The target was a DUF3316 domain-containing protein from Vibrio.

Target sequence: MIKVVSIATILMIASTAATAGGYRMYSDTKVVNGDSAISKEAAYAQGRDIISDIDSMSSQELTRHLSLGLWHPEVTRSLEIKDSTVTLTEKMGADGQITYQPVVHVDYNYRAFDRD

Starting nanobody, numbered sequentially along the chain: EVQLVESGGGVVQPGGSLRLSCAASGFTFSSYFMSWVRQAPGKGPEWVSSITRKGALTLYADSVKGRFTISRDNSKNTLYLQMNSLRPEDTALYYCARDNGNGRNGGGLDGLDHSSQGTLVTVSS

Modelled complex:
Amino acid sequence: MIKVVSIATILMIASTAATAGGYRMYSDTKVVNGDSAISKEAAYAQGRDIISDIDSMSSQELTRHLSLGLWHPEVTRSLEIKDSTVTLTEKMGADGQITYQPVVHVDYNYRAFDRD
Amino acid sequence: EVQLVESGGGVVQPGGSLRLSCAASGFTFSSYFMSWVRQAPGKGPEWVSSITRKGALTLYADSVKGRFTISRDNSKNTLYLQMNSLRPEDTALYYCARDNGNGRNGGGLDGLDHSSQGTLVTVSS
């Protein structure tokens, strides 16, 4: 019994209309460090405030405060937060004091027109 | 009426510290980003720092990063700038501004819609 795998042939004609391009989806992550705290509770509270500030931002505010670069208005409007998570970095200083630094990972998408 | 009144300027030696305050009234302080701007003698205005509505995120000009700390107390409607390790080139008129968040490139002047009159900081021997 011979099993035949059919390969769909896609005829791709290189059209000059394809040079008009289209928006491409880009994803990236911005890391936002908070200040070290002496308790996990305070560190996570700071992380929640960071996320709350980010969630209240318009797309223009996001590009400004996350330092995402120069933006065309269409790119800025497409900005979307995918996920925001908080982790803690635990550090012990020379005096034996343990501190916790909140680290917020902000995952975001945007669409930009291909200019190549 | 939006009012911003700053204080805390003065003369200080290089390496010294100053803390500026900016009292806000006439608007819902906690609903706005806030910024500090300075203008050195003979120069145009230079954005120094910005802070988000809850104060959780801050931005600094490269020239002050690591030395200046912006903060706010929304319960007191007050904005602060702690300036440490001051240098002669920090000499300027410092003023606070209400920021509607429309500035470009992670900071700047074009989102600022109201400002205080300014307080002079002089850093000299």
């Amino acid at each position: 019994m011979i099993k035949v795998v059919s390969i769909a042939t896609i005829l791709m004609i290189a059209s000059t209309a394809a040079t008009a391009g289209g928006y491409r989806m880009y994803s990236d992550t911005k890391v936002v460090n908070g200040d070290s705290a002496i308790s996990k509770e305070a560190a996570y509270a700071q992380g929640r405030d960071i996320i709350s500030d980010i969630d209240s931002m318009s797309s223009q505010e996001l590009t400004r405060h996350l330092s995402l670069g120069l933006w065309h208005p269409e790119v800025t409007r497409s900005l979307e937060i995918k996920d925001s998570t908080v982790t803690l970095t635990e550090k012990m200083g020379a005096d034996g004091q343990i501190t916790y630094q909140p680290v917020v990972h902000v995952d975001y998408n945007y669409r930009a027109f291909d200019r190549d | 009426e939006v009012q911003l009144v700053e204080s805390g300027g003065g003369v200080v030696q290089p390496g010294g510290s100053l803390r500026l305050s900016c009292a806000a009234s006439g608007f819902t302080f906690s609903s706005y980003f806030m910024s500090w701007v300075r203008q050195a003698p003979g120069k145009g205005p230079e954005w120094v720092s910005s802070i988000t509505r809850k104060g959780a995120l801050t931005l600094y000009a490269d020239s002050v990063k690591g030395r200046f700390t912006i903060s706010r107390d929304n319960s007191k409607n007050t904005l602060y700038l702690q300036m440490n390790s001051l240098r002669p080139e920090d000499t300027a008129l410092y003023y606070c501004a209400r920021d509607n968040g429309n500035g470009r490139n992670g900071g700047g002047l074009d989102g600022l819609d109201h400002s205080s009159q300014g307080t002079l900081v002089t850093v000299s021997s």

All structures and outcomes here were computed predictions, not laboratory measurements.

## Mutant 1: T52E+G103R+N105E

According to the prediction, T52E+G103R+N105E bound far worse than the starting design. Binder T52 had hydrogen-bonded to and packed against target D53, while G103 had grazed target R64 and N105 had no regular partner. The mutant could not be placed reliably. Like-charge repulsion was a plausible cause, with glutamate introduced beside target D53 and arginine near target R64.

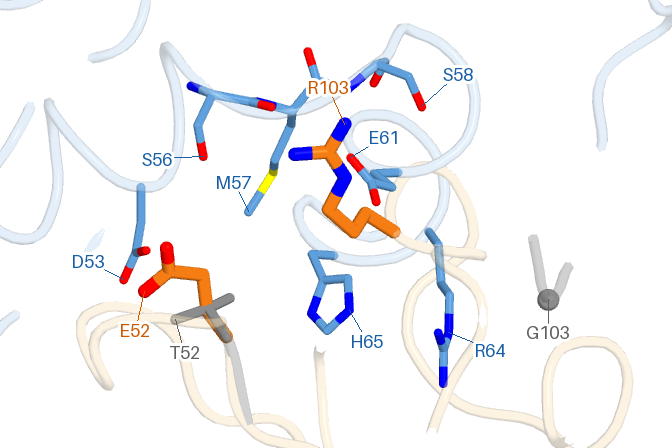
T52E and G103R overlaid on the earlier pose, with old side chains gray, new ones orange and target residues, including D53 and R64, blue. Here and below, any dashes link polar atoms that lie close in one sampled model; the description keeps to bonds found in a majority of the models.

## Mutant 2: S35Y+S50G+R53E

The model suggested that S35Y+S50G+R53E left affinity far lower than at the start. Binder R53 had formed a salt bridge with target E61 and hydrogen bonds with the side chain and backbone of target S56. Binder S50 had hydrogen-bonded to target R64, which S35 only brushed. No dependable pose emerged. Reversing the charge opposite target E61 probably hurt, though the other mutations may have contributed.

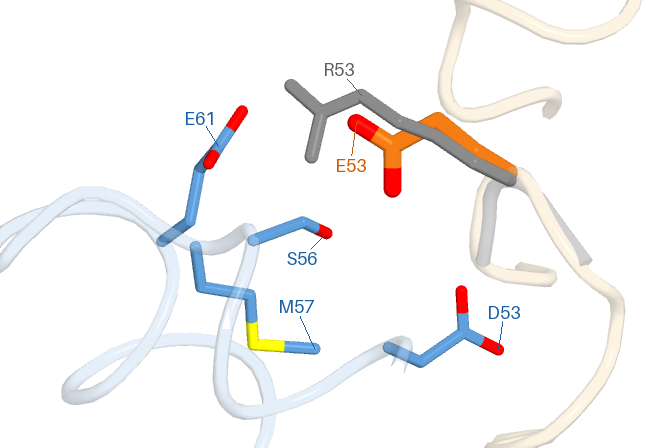
R53E overlaid on the earlier pose, with target D53, S56, M57 and E61.

## Mutant 3: F33K+G55S+N105D

F33K+G55S+N105D was predicted to disfavor binding relative to the starting design. Binder F33 had rested against target M57, E61 and H65, whereas G55 had skimmed target D53 and N105 made no lasting contact. The mutant's position was uncertain, but a charged lysine seemed a poor substitute for a nonpolar ring against methionine.

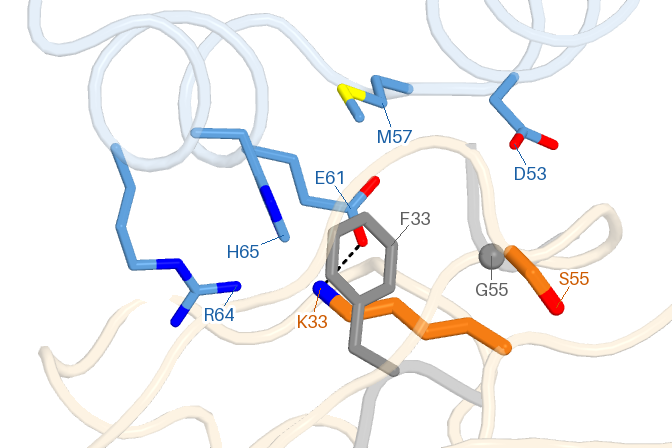
F33K and G55S with target D53, M57, E61 and H65.

## Mutant 4: L59S+G106L

After L59S+G106L, the binder showed a predicted gain in affinity over the starting design. Binder position 59 gave up its packing against target R64 and H65, and L106 took it over where glycine had hardly reached. Binder N102 and G103 gained backbone hydrogen bonds with target Q60, while packing was lost between binder K54 and target S52, and between binder L57 and target I54. The new leucine may have helped seat the binder's long loop against the target helix. Both mutations were carried forward.

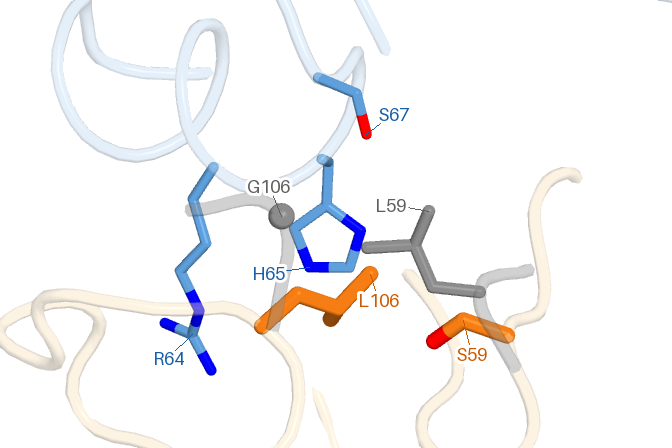
G106L and L59S with target R64, H65 and S67.

## Mutant 5: T52G+G101Y+R104K

Carrying T52G+G101Y+R104K, the binder was severely impaired in modelled binding relative to mutant 4, the best design so far. Glycine removed the side chain with which binder T52 had held target D53. Binder G101 and R104 had both lightly touched target Q60 and R64, and tyrosine may have crowded that space. Without a trustworthy pose, neither explanation could be confirmed.

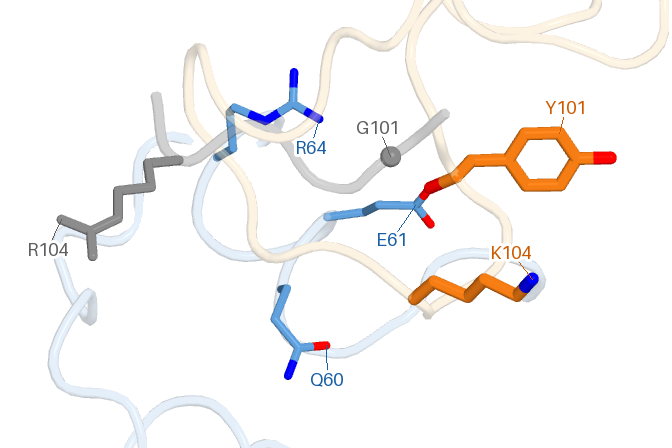
G101Y and R104K with target Q60, E61 and R64.

## Mutant 6: G101P+R104D

G101P+R104D performed worse in the prediction than mutant 4. Binder P101 only grazed target S58 and E61, and D104 lost arginine's faint contacts with target Q60 and R64. The backbone hydrogen bonds from binder N102 and G103 to target Q60 disappeared, although binder K54 gained packing and a hydrogen bond with target S52. The loop appeared to have loosened, which either mutation could have caused.

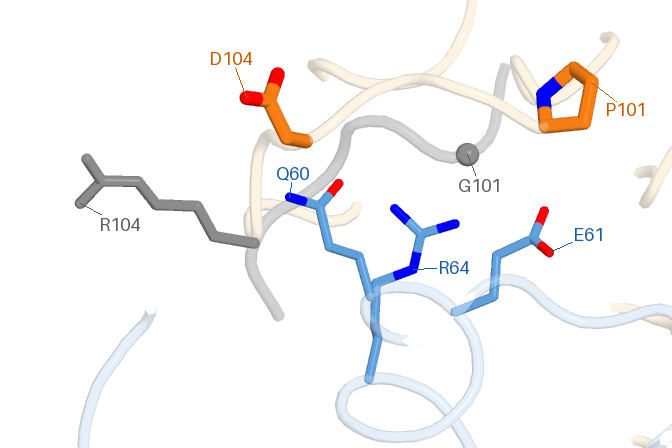
G101P and R104D with target Q60, E61 and R64.

## Mutant 7: T52S+L57I+G111A

According to the prediction, T52S+L57I+G111A bound better than mutant 4. Serine at binder position 52 preserved threonine's hydrogen bond and packing with target D53. Binder L57 had packed only against target I50, but isoleucine also reached target D53 and I54, suggesting that its branching better matched this partly hydrophobic helix face. Binder A111 added a light touch on target R64. All three were carried forward, their separate effects unknown.

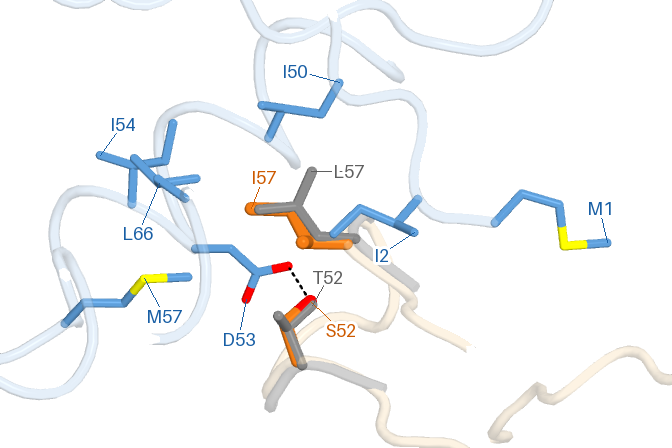
L57I and T52S with target I50, D53, I54, M57 and L66.

## Mutant 8: I57Y+S59G

The model suggested that I57Y+S59G left affinity far below that of mutant 7, the best design so far. Binder I57 had fitted against target I50, D53 and I54, while S59 had no consistent partner. The mutant found no convincing placement. Tyrosine's large, polar-tipped ring was the likelier cause, since it replaced a side chain directly engaged with the target.

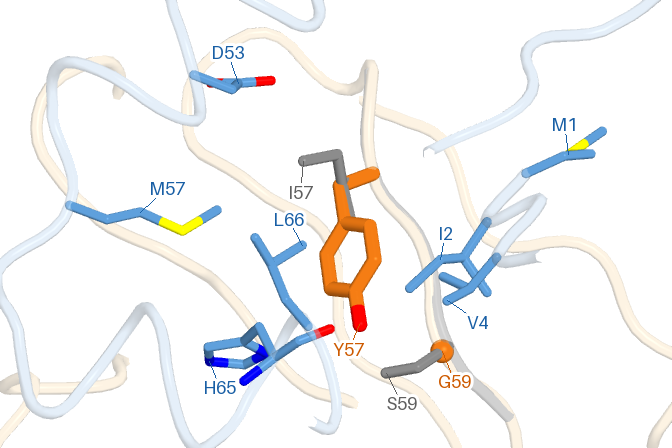
I57Y and S59G overlaid on the earlier pose, with target D53, M57, H65 and L66.

## Mutant 9: S52R+I57L

S52R+I57L strongly disfavored predicted binding compared with mutant 7. It removed the binder hydroxyl that bonded to target D53 and altered the side chain lying against target I50 and I54, and no reliable complex resulted. Leucine had been accommodated at binder position 57 before, so suspicion fell on arginine, which may have been too large despite its complementary charge.

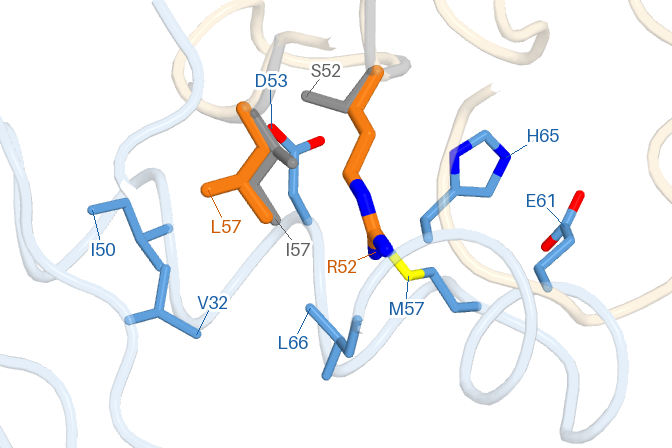
I57L and S52R overlaid on the earlier pose, with target I50, D53, M57 and L66.

## Mutant 10: G103N+L106V

After G103N+L106V, the binder showed a large loss in computed affinity relative to mutant 7. The backbone hydrogen bond at binder position 103 switched from target Q60 to R64. The shorter V106 kept leucine's packing against target R64 but not H65, and binder D99 lost its salt bridge with target R64. A loop rearrangement that broke this charge pair could have accounted for the loss.

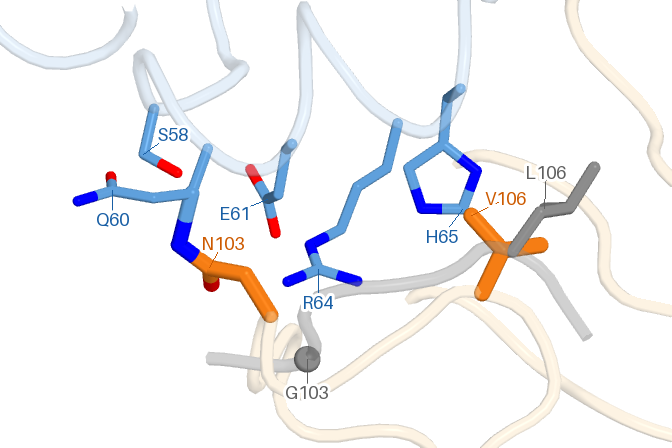
L106V and G103N with target Q60, R64 and H65.

## Mutant 11: T58M+D99R+R104D

Carrying T58M+D99R+R104D, the binder was greatly impaired in predicted binding relative to mutant 7. Binder D99 had paired with target R64, whereas T58 had no stable contact and R104 only brushed target Q60, R64 and W71. The mutant lacked a credible pose. Turning a salt bridge into an encounter between two arginines was the most plausible explanation.

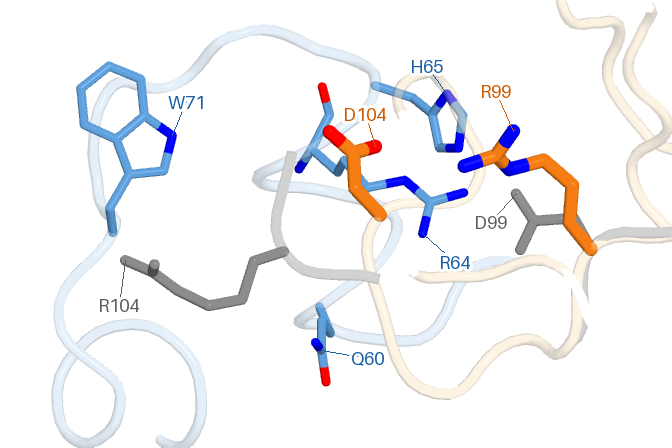
R104D and D99R overlaid on the earlier pose, with target Q60, R64, H65 and W71.

## Mutant 12: F33I+G101P

F33I+G101P performed better in the prediction than mutant 7. Binder I33 kept phenylalanine's packing against target M57 and H65 and added E61. Binder P101 made a backbone hydrogen bond with target S58, where glycine had offered only glancing contacts. Binder I57 reached target L66, and D99 gained a hydrogen bond to target H65 while approaching the like-charged E61. Backbone hydrogen bonds from binder R53 to target D53 and from binder G103 to target Q60 were lost.

Proline may have steadied the loop here, which suggested that mutant 6 had suffered from R104D or from its different background. Both mutations were carried forward.

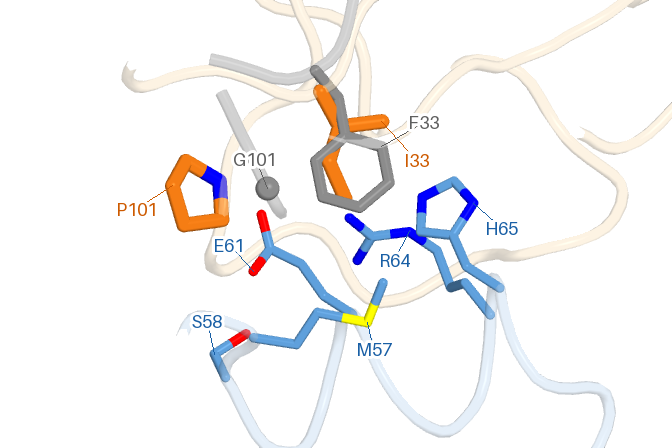
F33I and G101P with target M57, S58, E61 and H65.

## Mutant 13: A56K+D99A

According to the prediction, A56K+D99A bound far worse than mutant 12, the best design so far. Alanine could supply neither binder D99's salt bridge with target R64 nor its hydrogen bond to target H65. Binder A56 had nestled against target D49 and I50, with a backbone hydrogen bond to target D53, and lysine may have been too long there. No pose was secure, and either mutation could have been responsible.

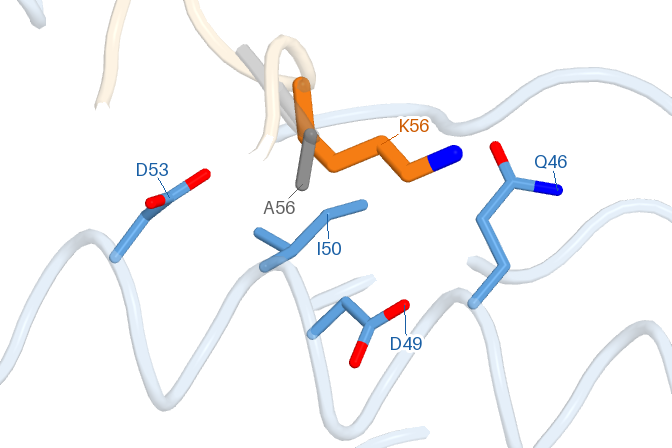
A56K with target Q46, D49, I50 and D53.

## Mutant 14: S59G+L106V

The model suggested that S59G+L106V left affinity about where it was in mutant 12. Binder position 59 had no steady contact before or after. Binder L106 had by now disengaged, and valine instead packed against target W71. Binder I57 gained packing with target D53, while K54 lost it with target D49. The pair was not kept, but its tolerance pointed toward I57Y and G103N as the liabilities in mutants 8 and 10, although the background had changed.

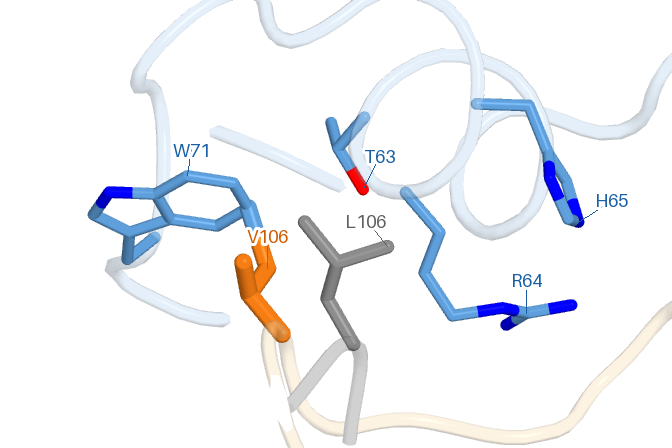
L106V with target T63, R64, H65 and W71.

## Mutant 15: S50R+G55A+A56V

S50R+G55A+A56V disfavored predicted binding relative to mutant 12. Binder R50 packed against target H65, which serine had only grazed, but brought positive charge close to target R64. Binder V56 traded alanine's backbone hydrogen bond with target D53 for packing, and position 55 stayed peripheral. Binder I57 shifted from target L66 to H65, and D99 lost its hydrogen bond to that histidine. Repulsion and added bulk probably outweighed the new contacts.

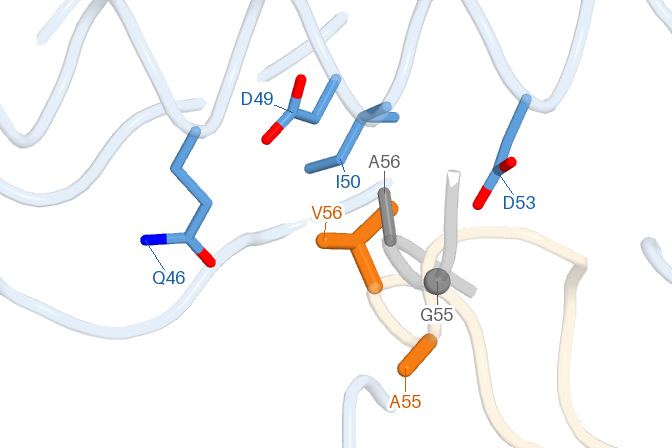
A56V and G55A with target Q46, D49, I50 and D53.

## The final design and the target's preferences

The best design overall was mutant 12, which carried F33I+T52S+L57I+L59S+G101P+G106L+G111A. It had a confidently modelled interface and was predicted to bind far better than the starting nanobody.

Final sequence: EVQLVESGGGVVQPGGSLRLSCAASGFTFSSYIMSWVRQAPGKGPEWVSSISRKGAITSYADSVKGRFTISRDNSKNTLYLQMNSLRPEDTALYYCARDNPNGRNLGGLDALDHSSQGTLVTVSS

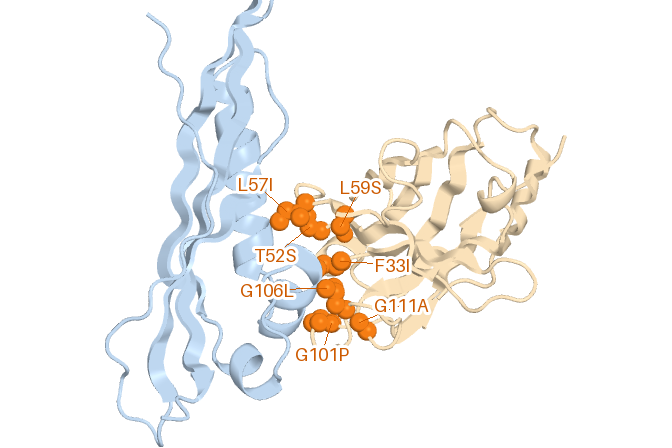
The final complex, with the target pale blue, the binder pale orange and side chains that differ from the start as orange spheres.

The predictions favored two charge pairs: binder R53 with target E61, and binder D99 with target R64. They also favored a small hydroxyl side chain at binder position 52 for target D53, supported by binder K54 against target D49 and S52, and by a compact alanine at binder position 56. Branched hydrophobic side chains suited binder position 33, against target M57, E61 and H65, and position 57, against target I50, I54 and L66. The binder's long loop contributed through the backbones of N100, P101 and G103, which bonded to target S58 or R64, while binder positions 59 and 106 ultimately tolerated some change.

Because mutations always came in groups, the liabilities were inferred. The predictions argued against like charges facing target D53, E61 or R64, lysine at binder position 33, bulky side chains at binder positions 52, 56 and 57, and any loop change that separated binder D99 from target R64.